User: The target is a CHC2-type zinc finger domain-containing protein from Mucilaginibacter, and the binder is an 85-residue minibinder.

Target sequence: MASENIIAHIQAHADLVGISSKVINLTAGRRTLRGDCPFHKDQANSFMVSPEKNIFKCFGCGKEGGPIEFVMDIEQITHAQAVEKLASVVFK

Starting design: SPAEEAVVKDLEDFDDEFVDQMEKDLDEMEKNPAAAEELLKKTLAGAILRFVARKLGIGSLRETIRALRRILRRLKARKKAKKKQ

Structure prediction before any mutation:
């Protein structure tokens, strides 16, 4: 129960643009940002971030999600570990 | 089709210049078949074509390009309708 509320809060409030821009050279458009996906060998700028929805999607490899999924995939850690890391930043 | 509509929703967050660039890449692929393999690999249109082919179960590049052009036309129409509101 409490962890579901925490997860929803993290997905809404963790700064996906900031987190992903540390590892991806993102070019801003009007509504989205784009760059080369870090999860596969990408030369097509297939990785997209929507700041409004706070989600990412890669059309090359199919990975998608919010900040939790991004941290899971970039650090190769579990959902629980990613939640713990992001909670320490979002909630202090 | 329901599958094409699902892809339209997957792409609805793309900026207009993004859609315009995809259409330019598709034009180049059709104009220059010798370069198509490289363009499929290195362009966003190529990535989106592979995505569309998977979602719609299409095995032909030409048919996938036709499907993507229909999807992009619908996407543009949806964006116009939203701006009118």
């Amino acid at each position: 129960m409490a962890s579901e509320n925490i997860i929803a809060h993290i997905q809404a409030h963790a700064d996906l643009v900031g987190i992903s821009s540390k590892v991806i050279n993102l070019t801003a458009g009007r509504r989205t940002l784009r760059g080369d996906c870090p999860f596969h060998k990408d030369q097509a700028n297939s990785f997209m971030v929507s700041p409004e929805k706070n989600i990412f999607k890669c059309f090359g490899c199919g990975k998608e999600g919010g900040p939790i999924e991004f941290v899971m995939d970039i650090e190769q850690i579990t959902h629980a570990q990613a939640v713990e890391k992001l909670a320490s930043v979002v909630f202090k | 089709s329901p599958a094409e509509e699902a892809v339209v929703k997957d792409l609805e967050d793309f900026d207009d210049e993004f859609v315009d660039q995809m259409e330019k890449d598709l034009d180049e692929m059709e104009k220059n078949p010798a370069a198509a393999e490289e363009l499929l690999k290195k362009t966003l249109a190529g990535a989106i074509l592979r995505f569309v082919a998977r979602k719609l179960g299409i095995g032909s590049l030409r048919e996938t390009i036709r499907a993507l052009r229909r999807i992009l036309r619908r996407l543009k129409a949806r964006k116009k309708a939203k701006k009118k509101q």

How does this design sit on the target?

Reply: All structures and outcomes here are computed, not measured. The end of the binder's first helix and the following loop lay acidic side chains against a basic surface. Asp10 forms a salt bridge with target Lys57, Glu12 with target Lys53, and Asp13 with target Arg31 and Lys53. Asp15 hydrogen-bonds to the target's Arg30 to Thr32 loop.

Binder Leu11 and Phe14, with Ile48 and Phe51 from the fourth helix, gather around target Phe59. In the second helix, Phe18 rests on target Arg34.

User: What do D13H and F18D do together?

Reply: Predicted affinity holds level, so the start remains the running best. His13 still lies against target Met48 and Lys53 but lacks the aspartate's salt bridges, while Asp18 gains one with target Arg34. A loss and a gain may be cancelling.

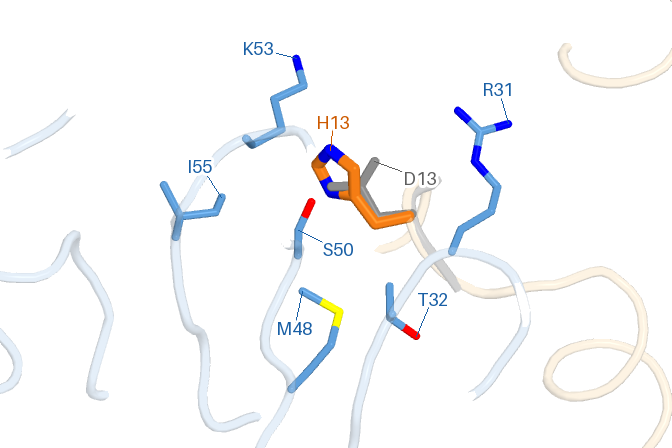
D13H near target Arg31, Met48 and Lys53, with the old side chain gray, the new one orange and target residues blue. Here and below, any dashes link polar atoms that lie close in one sampled model; the description keeps to bonds found in a majority of the models.

User: And L44I, in the fourth helix?

Reply: L44I is expected to make little difference and is not kept. Leucine only grazes target Arg34 and Ala44 to Ser46. Isoleucine settles against Arg34, with no evident benefit.

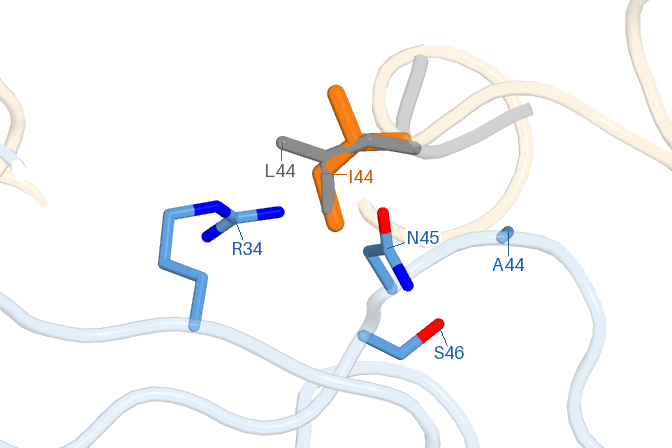
L44I beside target Arg34, Ala44, Asn45 and Ser46.

User: What about D10R?

Reply: Predicted affinity falls with D10R, so Asp10 stays. Aspartate pairs with target Lys57, whereas arginine would bring like charges together. That reason is an inference, since this variant cannot be placed reliably on the target.

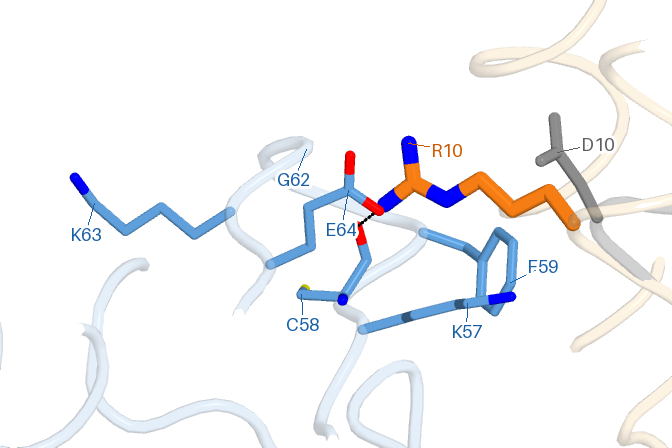
D10R with target Lys57, Phe59 and Glu64.

User: How does F51W fare?

Reply: F51W is expected to enhance affinity, and this design becomes the running best. The larger ring keeps the contact with target Phe59 and also reaches Lys57, plausibly covering more surface. Binder Phe14 picks up target Val49, Ser50 and Ile55, although Glu12 loses its salt bridge to target Lys53, and Asp13 its bridge to target Arg31.

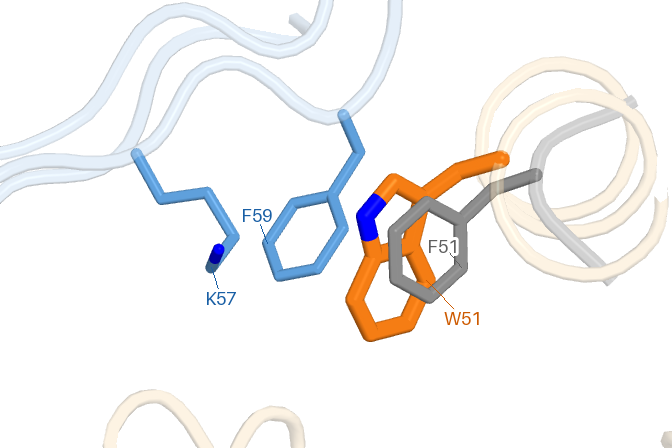
F51W beside target Lys57 and Phe59.

User: What happens with D10L?

Reply: D10L is expected to hurt badly and is dropped. Leucine cannot replace the salt bridge to target Lys57, and the binder's placement becomes uncertain. Taken with the arginine result, this suggests that the negative charge matters here.

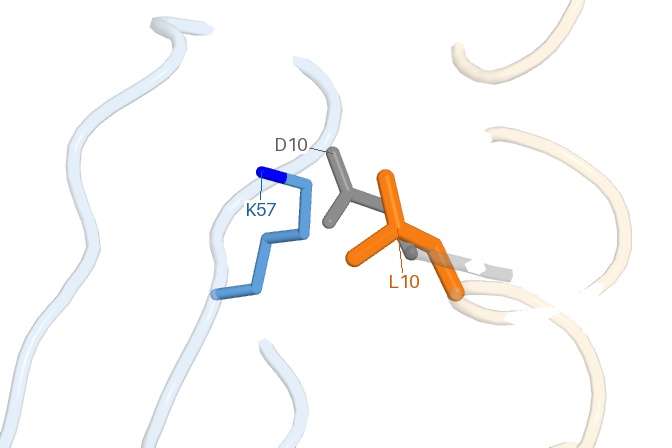
D10L with target Lys57.

User: And D16Q with I48L?

Reply: The predicted effect is negative, so neither is kept. In the running best, Asp16 of the second helix hydrogen-bonds to the target's Arg30 to Thr32 loop, while glutamine finds no lasting contact. Leu48 touches target Phe59 as isoleucine does. The lost hydrogen bonds are a plausible cause, but this step does not separate the swaps.

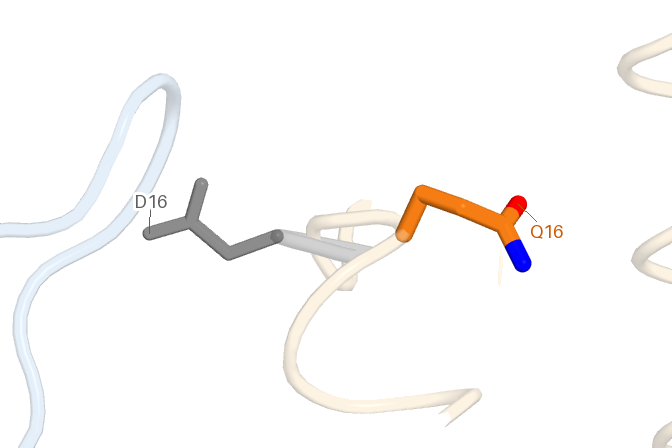
D16Q, with the old binder overlaid on the new pose and no target residue near enough to draw.

User: What does E12K do?

Reply: E12K is expected to reduce affinity, and Glu12 stays. The glutamate only brushes target Arg31 in the running best, and lysine has no stable partner. Added positive charge may be unwelcome near this basic surface, and binder Lys79 also ends up close to target Arg30.

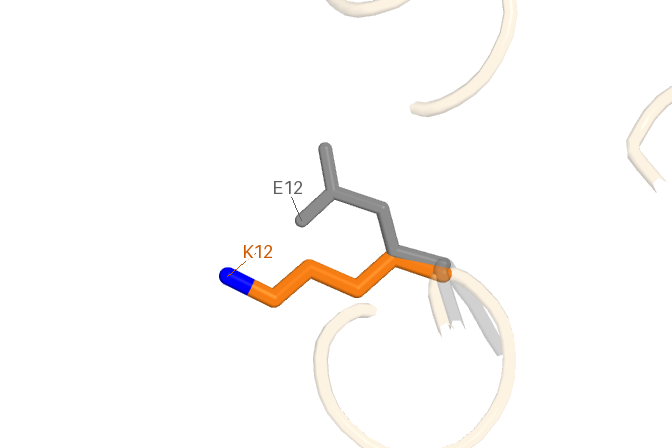
E12K, with no target residue close enough to show.

User: How about K41S, in the third helix?

Reply: The K41S variant is expected to be a weaker binder and is set aside. Lys41 skims target Gln43 and Ala44, and serine makes no persistent contact. Binder Phe14 also leaves target Val49, Ser50 and Ile55, but the local contacts offer little explanation.

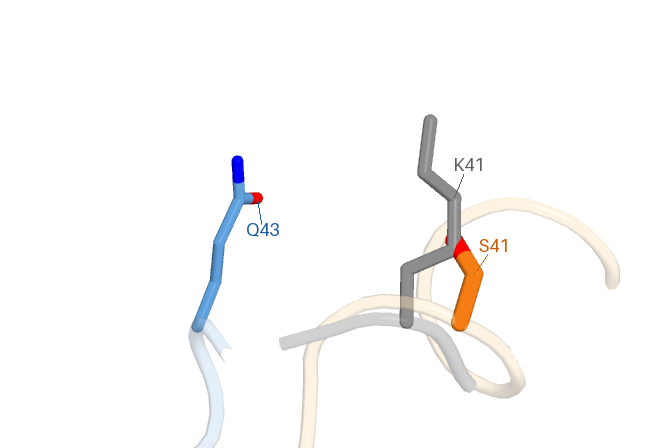
K41S near target Gln43.

User: What comes of F18D with L44F?

Reply: Predicted affinity rises, and both swaps join F51W in the running best. Asp18 trades packing against target Arg34 and Met48 for a salt bridge with Arg34. Where Leu44 meets those same target residues, Phe44 spans Arg34, Ser46 and Phe59. Binder Arg54 also gains a hydrogen bond to the backbone of target Phe59. The charge pair and the new ring may complement each other, but neither can be credited alone.

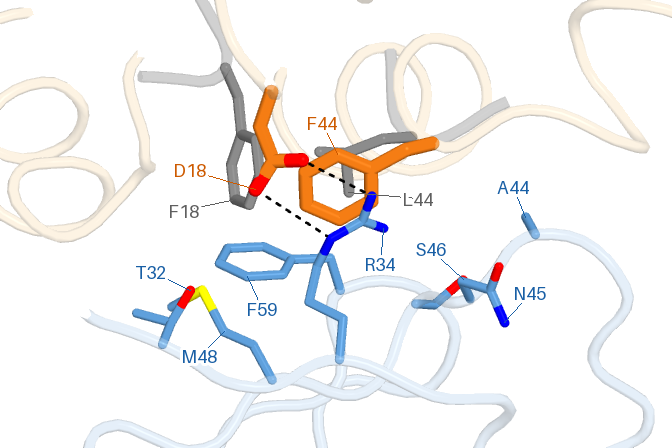
L44F and F18D among target Arg34, Ser46, Met48 and Phe59.

User: And F14W, in the loop after the first helix?

Reply: Predicted affinity falls sharply with F14W, so Phe14 stays. Phenylalanine touches both target Met48 and Phe59, while tryptophan keeps only Met48. The bigger ring probably fits poorly between them.

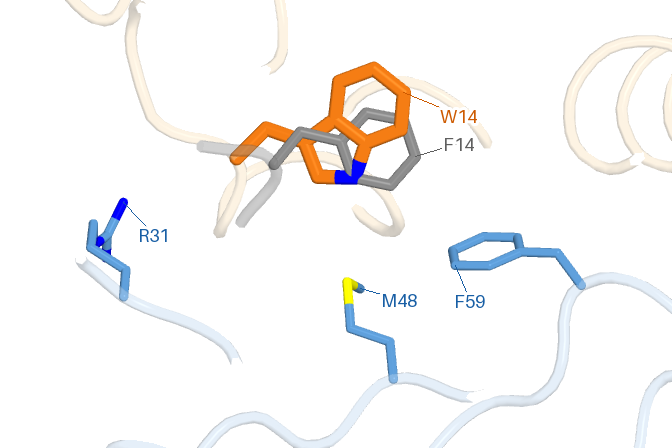
F14W with target Arg31, Met48 and Phe59.

User: What about D13A?

Reply: The predicted effect of D13A is strongly negative, and it is discarded. Asp13 lies against target Lys53 and forms a salt bridge with it. Alanine, short and uncharged, only grazes target Arg31, Thr32 and Met48. The histidine tolerated earlier alongside F18D still touches Lys53, so reaching that residue may be important.

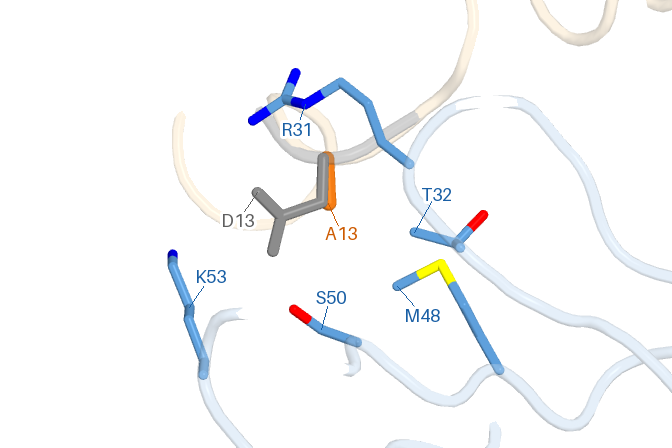
D13A near target Arg31, Thr32, Met48 and Lys53.

User: How do D15L and T43Y fare together?

Reply: The pair is expected to hurt and is not carried forward. Leu15 gives up the aspartate's hydrogen bonds to target Thr32 and the backbone of Arg30 and Arg31, which a hydrocarbon side chain cannot make. Binder loop position 43 hardly reaches target Ala44 with either residue. That points toward D15L, though it is not isolated.

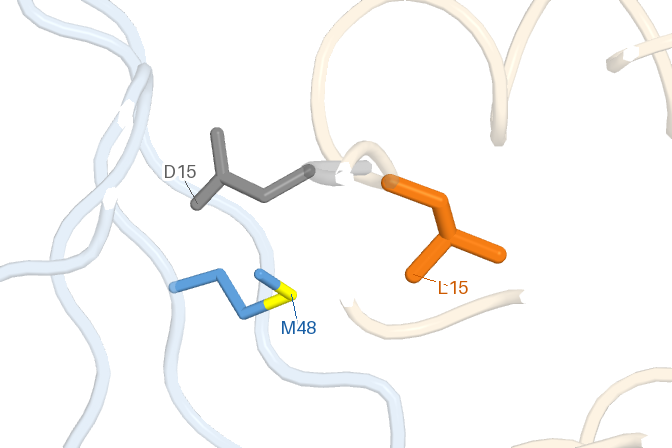
D15L near target Met48, with the old binder overlaid on the new pose.

User: What does A47L do in the fourth helix?

Reply: A47L is expected to reduce affinity greatly, so Ala47 stays. Leucine presses on target Ser46 and Phe59, which alanine only brushes, but binder Phe44 loses its hold on both. The added bulk seems to displace a useful neighbour.

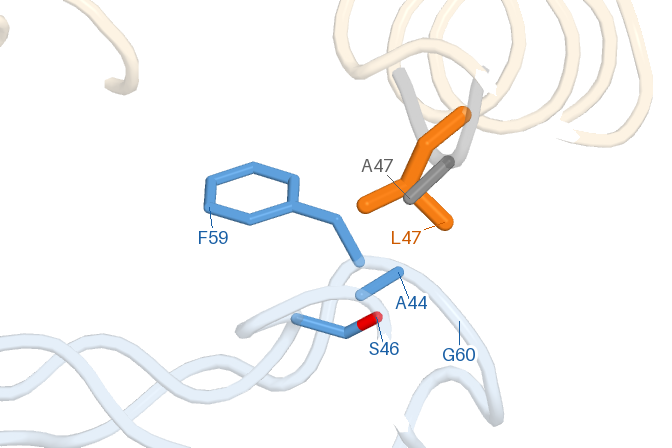
A47L beside target Ala44, Ser46, Phe59 and Gly60.

User: And I48V?

Reply: I48V is expected to help, and it enters the running best. Valine keeps isoleucine's contact with target Phe59, and binder Ala47 now rests on that ring too. The smaller side chain may let the helix settle closer.

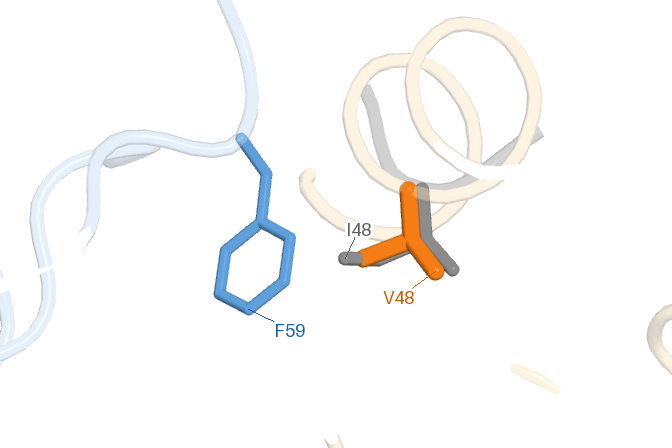
I48V against target Phe59.

User: What happens with K42T, in the third helix?

Reply: The predicted effect of K42T is neutral, and the running best stands. Lys42 lies against target Gln43, while threonine only skims Gln43 and Ala44, so that contact appears to contribute little.

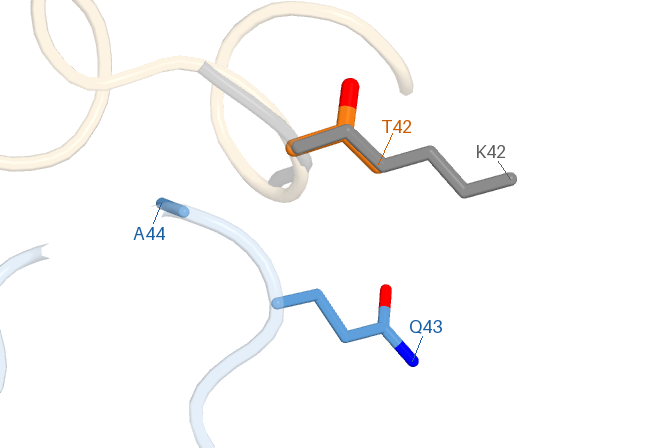
K42T near target Gln43 and Ala44.

User: How about G59A in the binder?

Reply: Predicted affinity is essentially unchanged by G59A, so glycine stays. This loop position has no lasting contact with the target in either form.

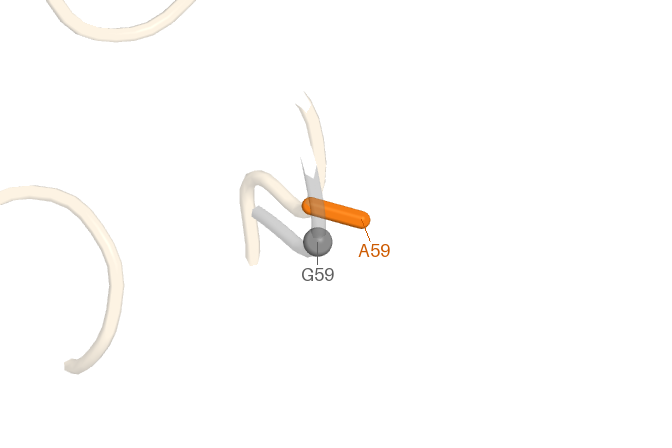
G59A, with no target residue within drawing range.

User: What if W51F restores the original phenylalanine?

Reply: W51F is expected neither to help nor to hurt, and Trp51 remains. Both rings lie on target Phe59. Tryptophan no longer packs against target Lys57 in this running best, which may be why its earlier advantage does not reappear.

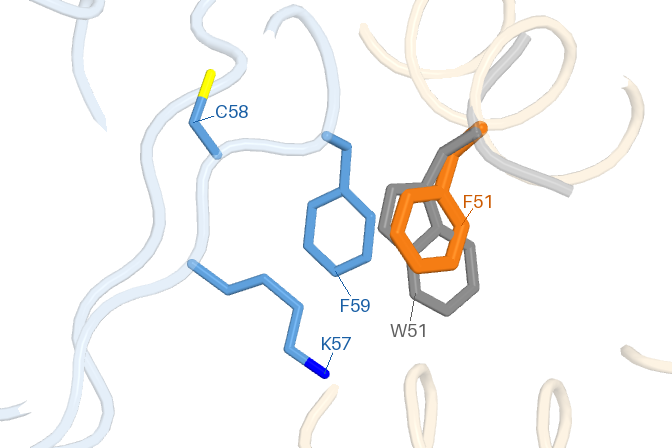
W51F beside target Lys57, Cys58 and Phe59.

User: And K41T with K42Y?

Reply: This variant is expected to bind about as well as the running best, and neither swap is adopted. Thr41 grazes target Gln43 and Ala44 much as lysine does, and Tyr42 takes over the packing against Gln43.

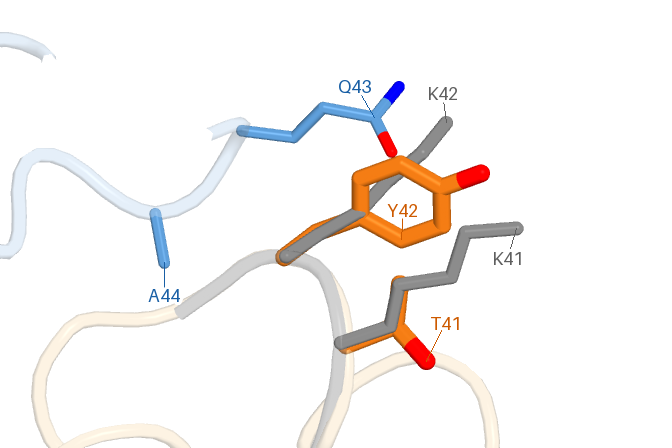
K42Y and K41T near target Gln43 and Ala44.

User: What do D13M and D18N do?

Reply: Predicted affinity falls, and both aspartates stay. Met13 touches target Thr32, Met48, Lys57 and Phe59, but forfeits salt bridges to target Arg31 and Lys53 and a hydrogen bond to Ser50. Asn18 loses the salt bridge to target Arg34. The new packing apparently cannot make up for the charge pairs, though each swap's share is unknown.

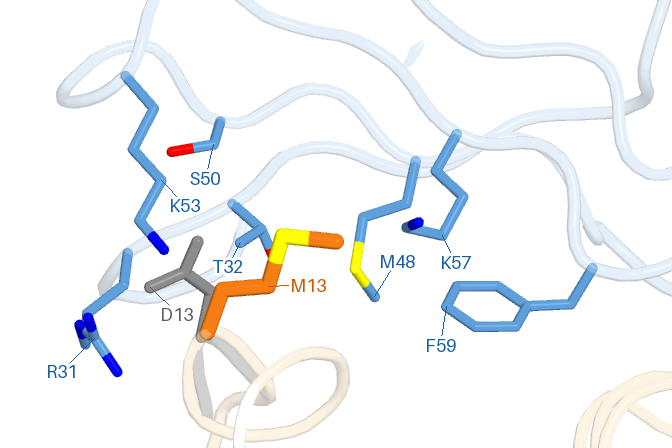
D13M among target Arg31, Met48, Lys53, Lys57 and Phe59.

User: Which design comes out best overall?

Reply: The one carrying F18D, L44F, I48V and F51W. It is expected to be a much stronger binder than the start, and its interface is predicted with confidence.

Final design: SPAEEAVVKDLEDFDDEDVDQMEKDLDEMEKNPAAAEELLKKTFAGAVLRWVARKLGIGSLRETIRALRRILRRLKARKKAKKKQ

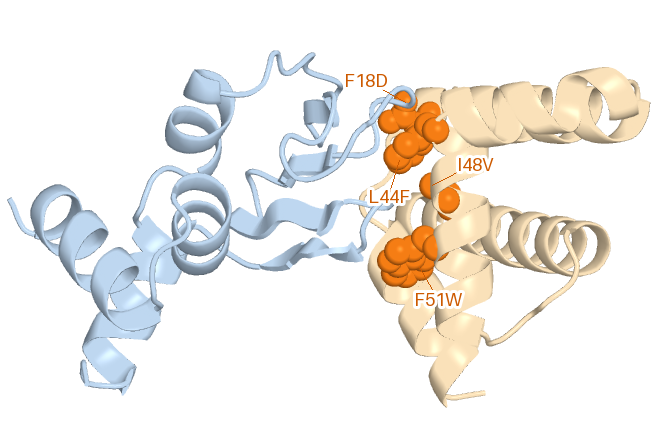
The final complex, with the target pale blue, the binder pale orange and the side chains that differ from the start as orange spheres.

User: So what does this target want from a binder?

Reply: The predictions favor acidic side chains facing its basic residues: binder Asp10 at target Lys57, Glu12 and Asp13 at target Arg31 and Lys53, and Asp18 at target Arg34. They also favor an aspartate, here Asp15, hydrogen-bonding to the target's Arg30 to Thr32 loop. The evidence for positions 15 and 18 comes only from paired swaps.

Around target Phe59, they favor a closely fitted hydrophobic cluster: binder Leu11, phenylalanines at 14 and 44, a small alanine at 47, valine at 48, and either tryptophan or phenylalanine at 51 once the rest is in place.

They argue against neutralizing Asp10, putting positive charge at binder positions 10 or 12, trimming Asp13 to alanine, and adding bulk at 14 or 47. Binder positions 42 and 59 tolerate the swaps tried, while 41 gives mixed results despite its faint contact.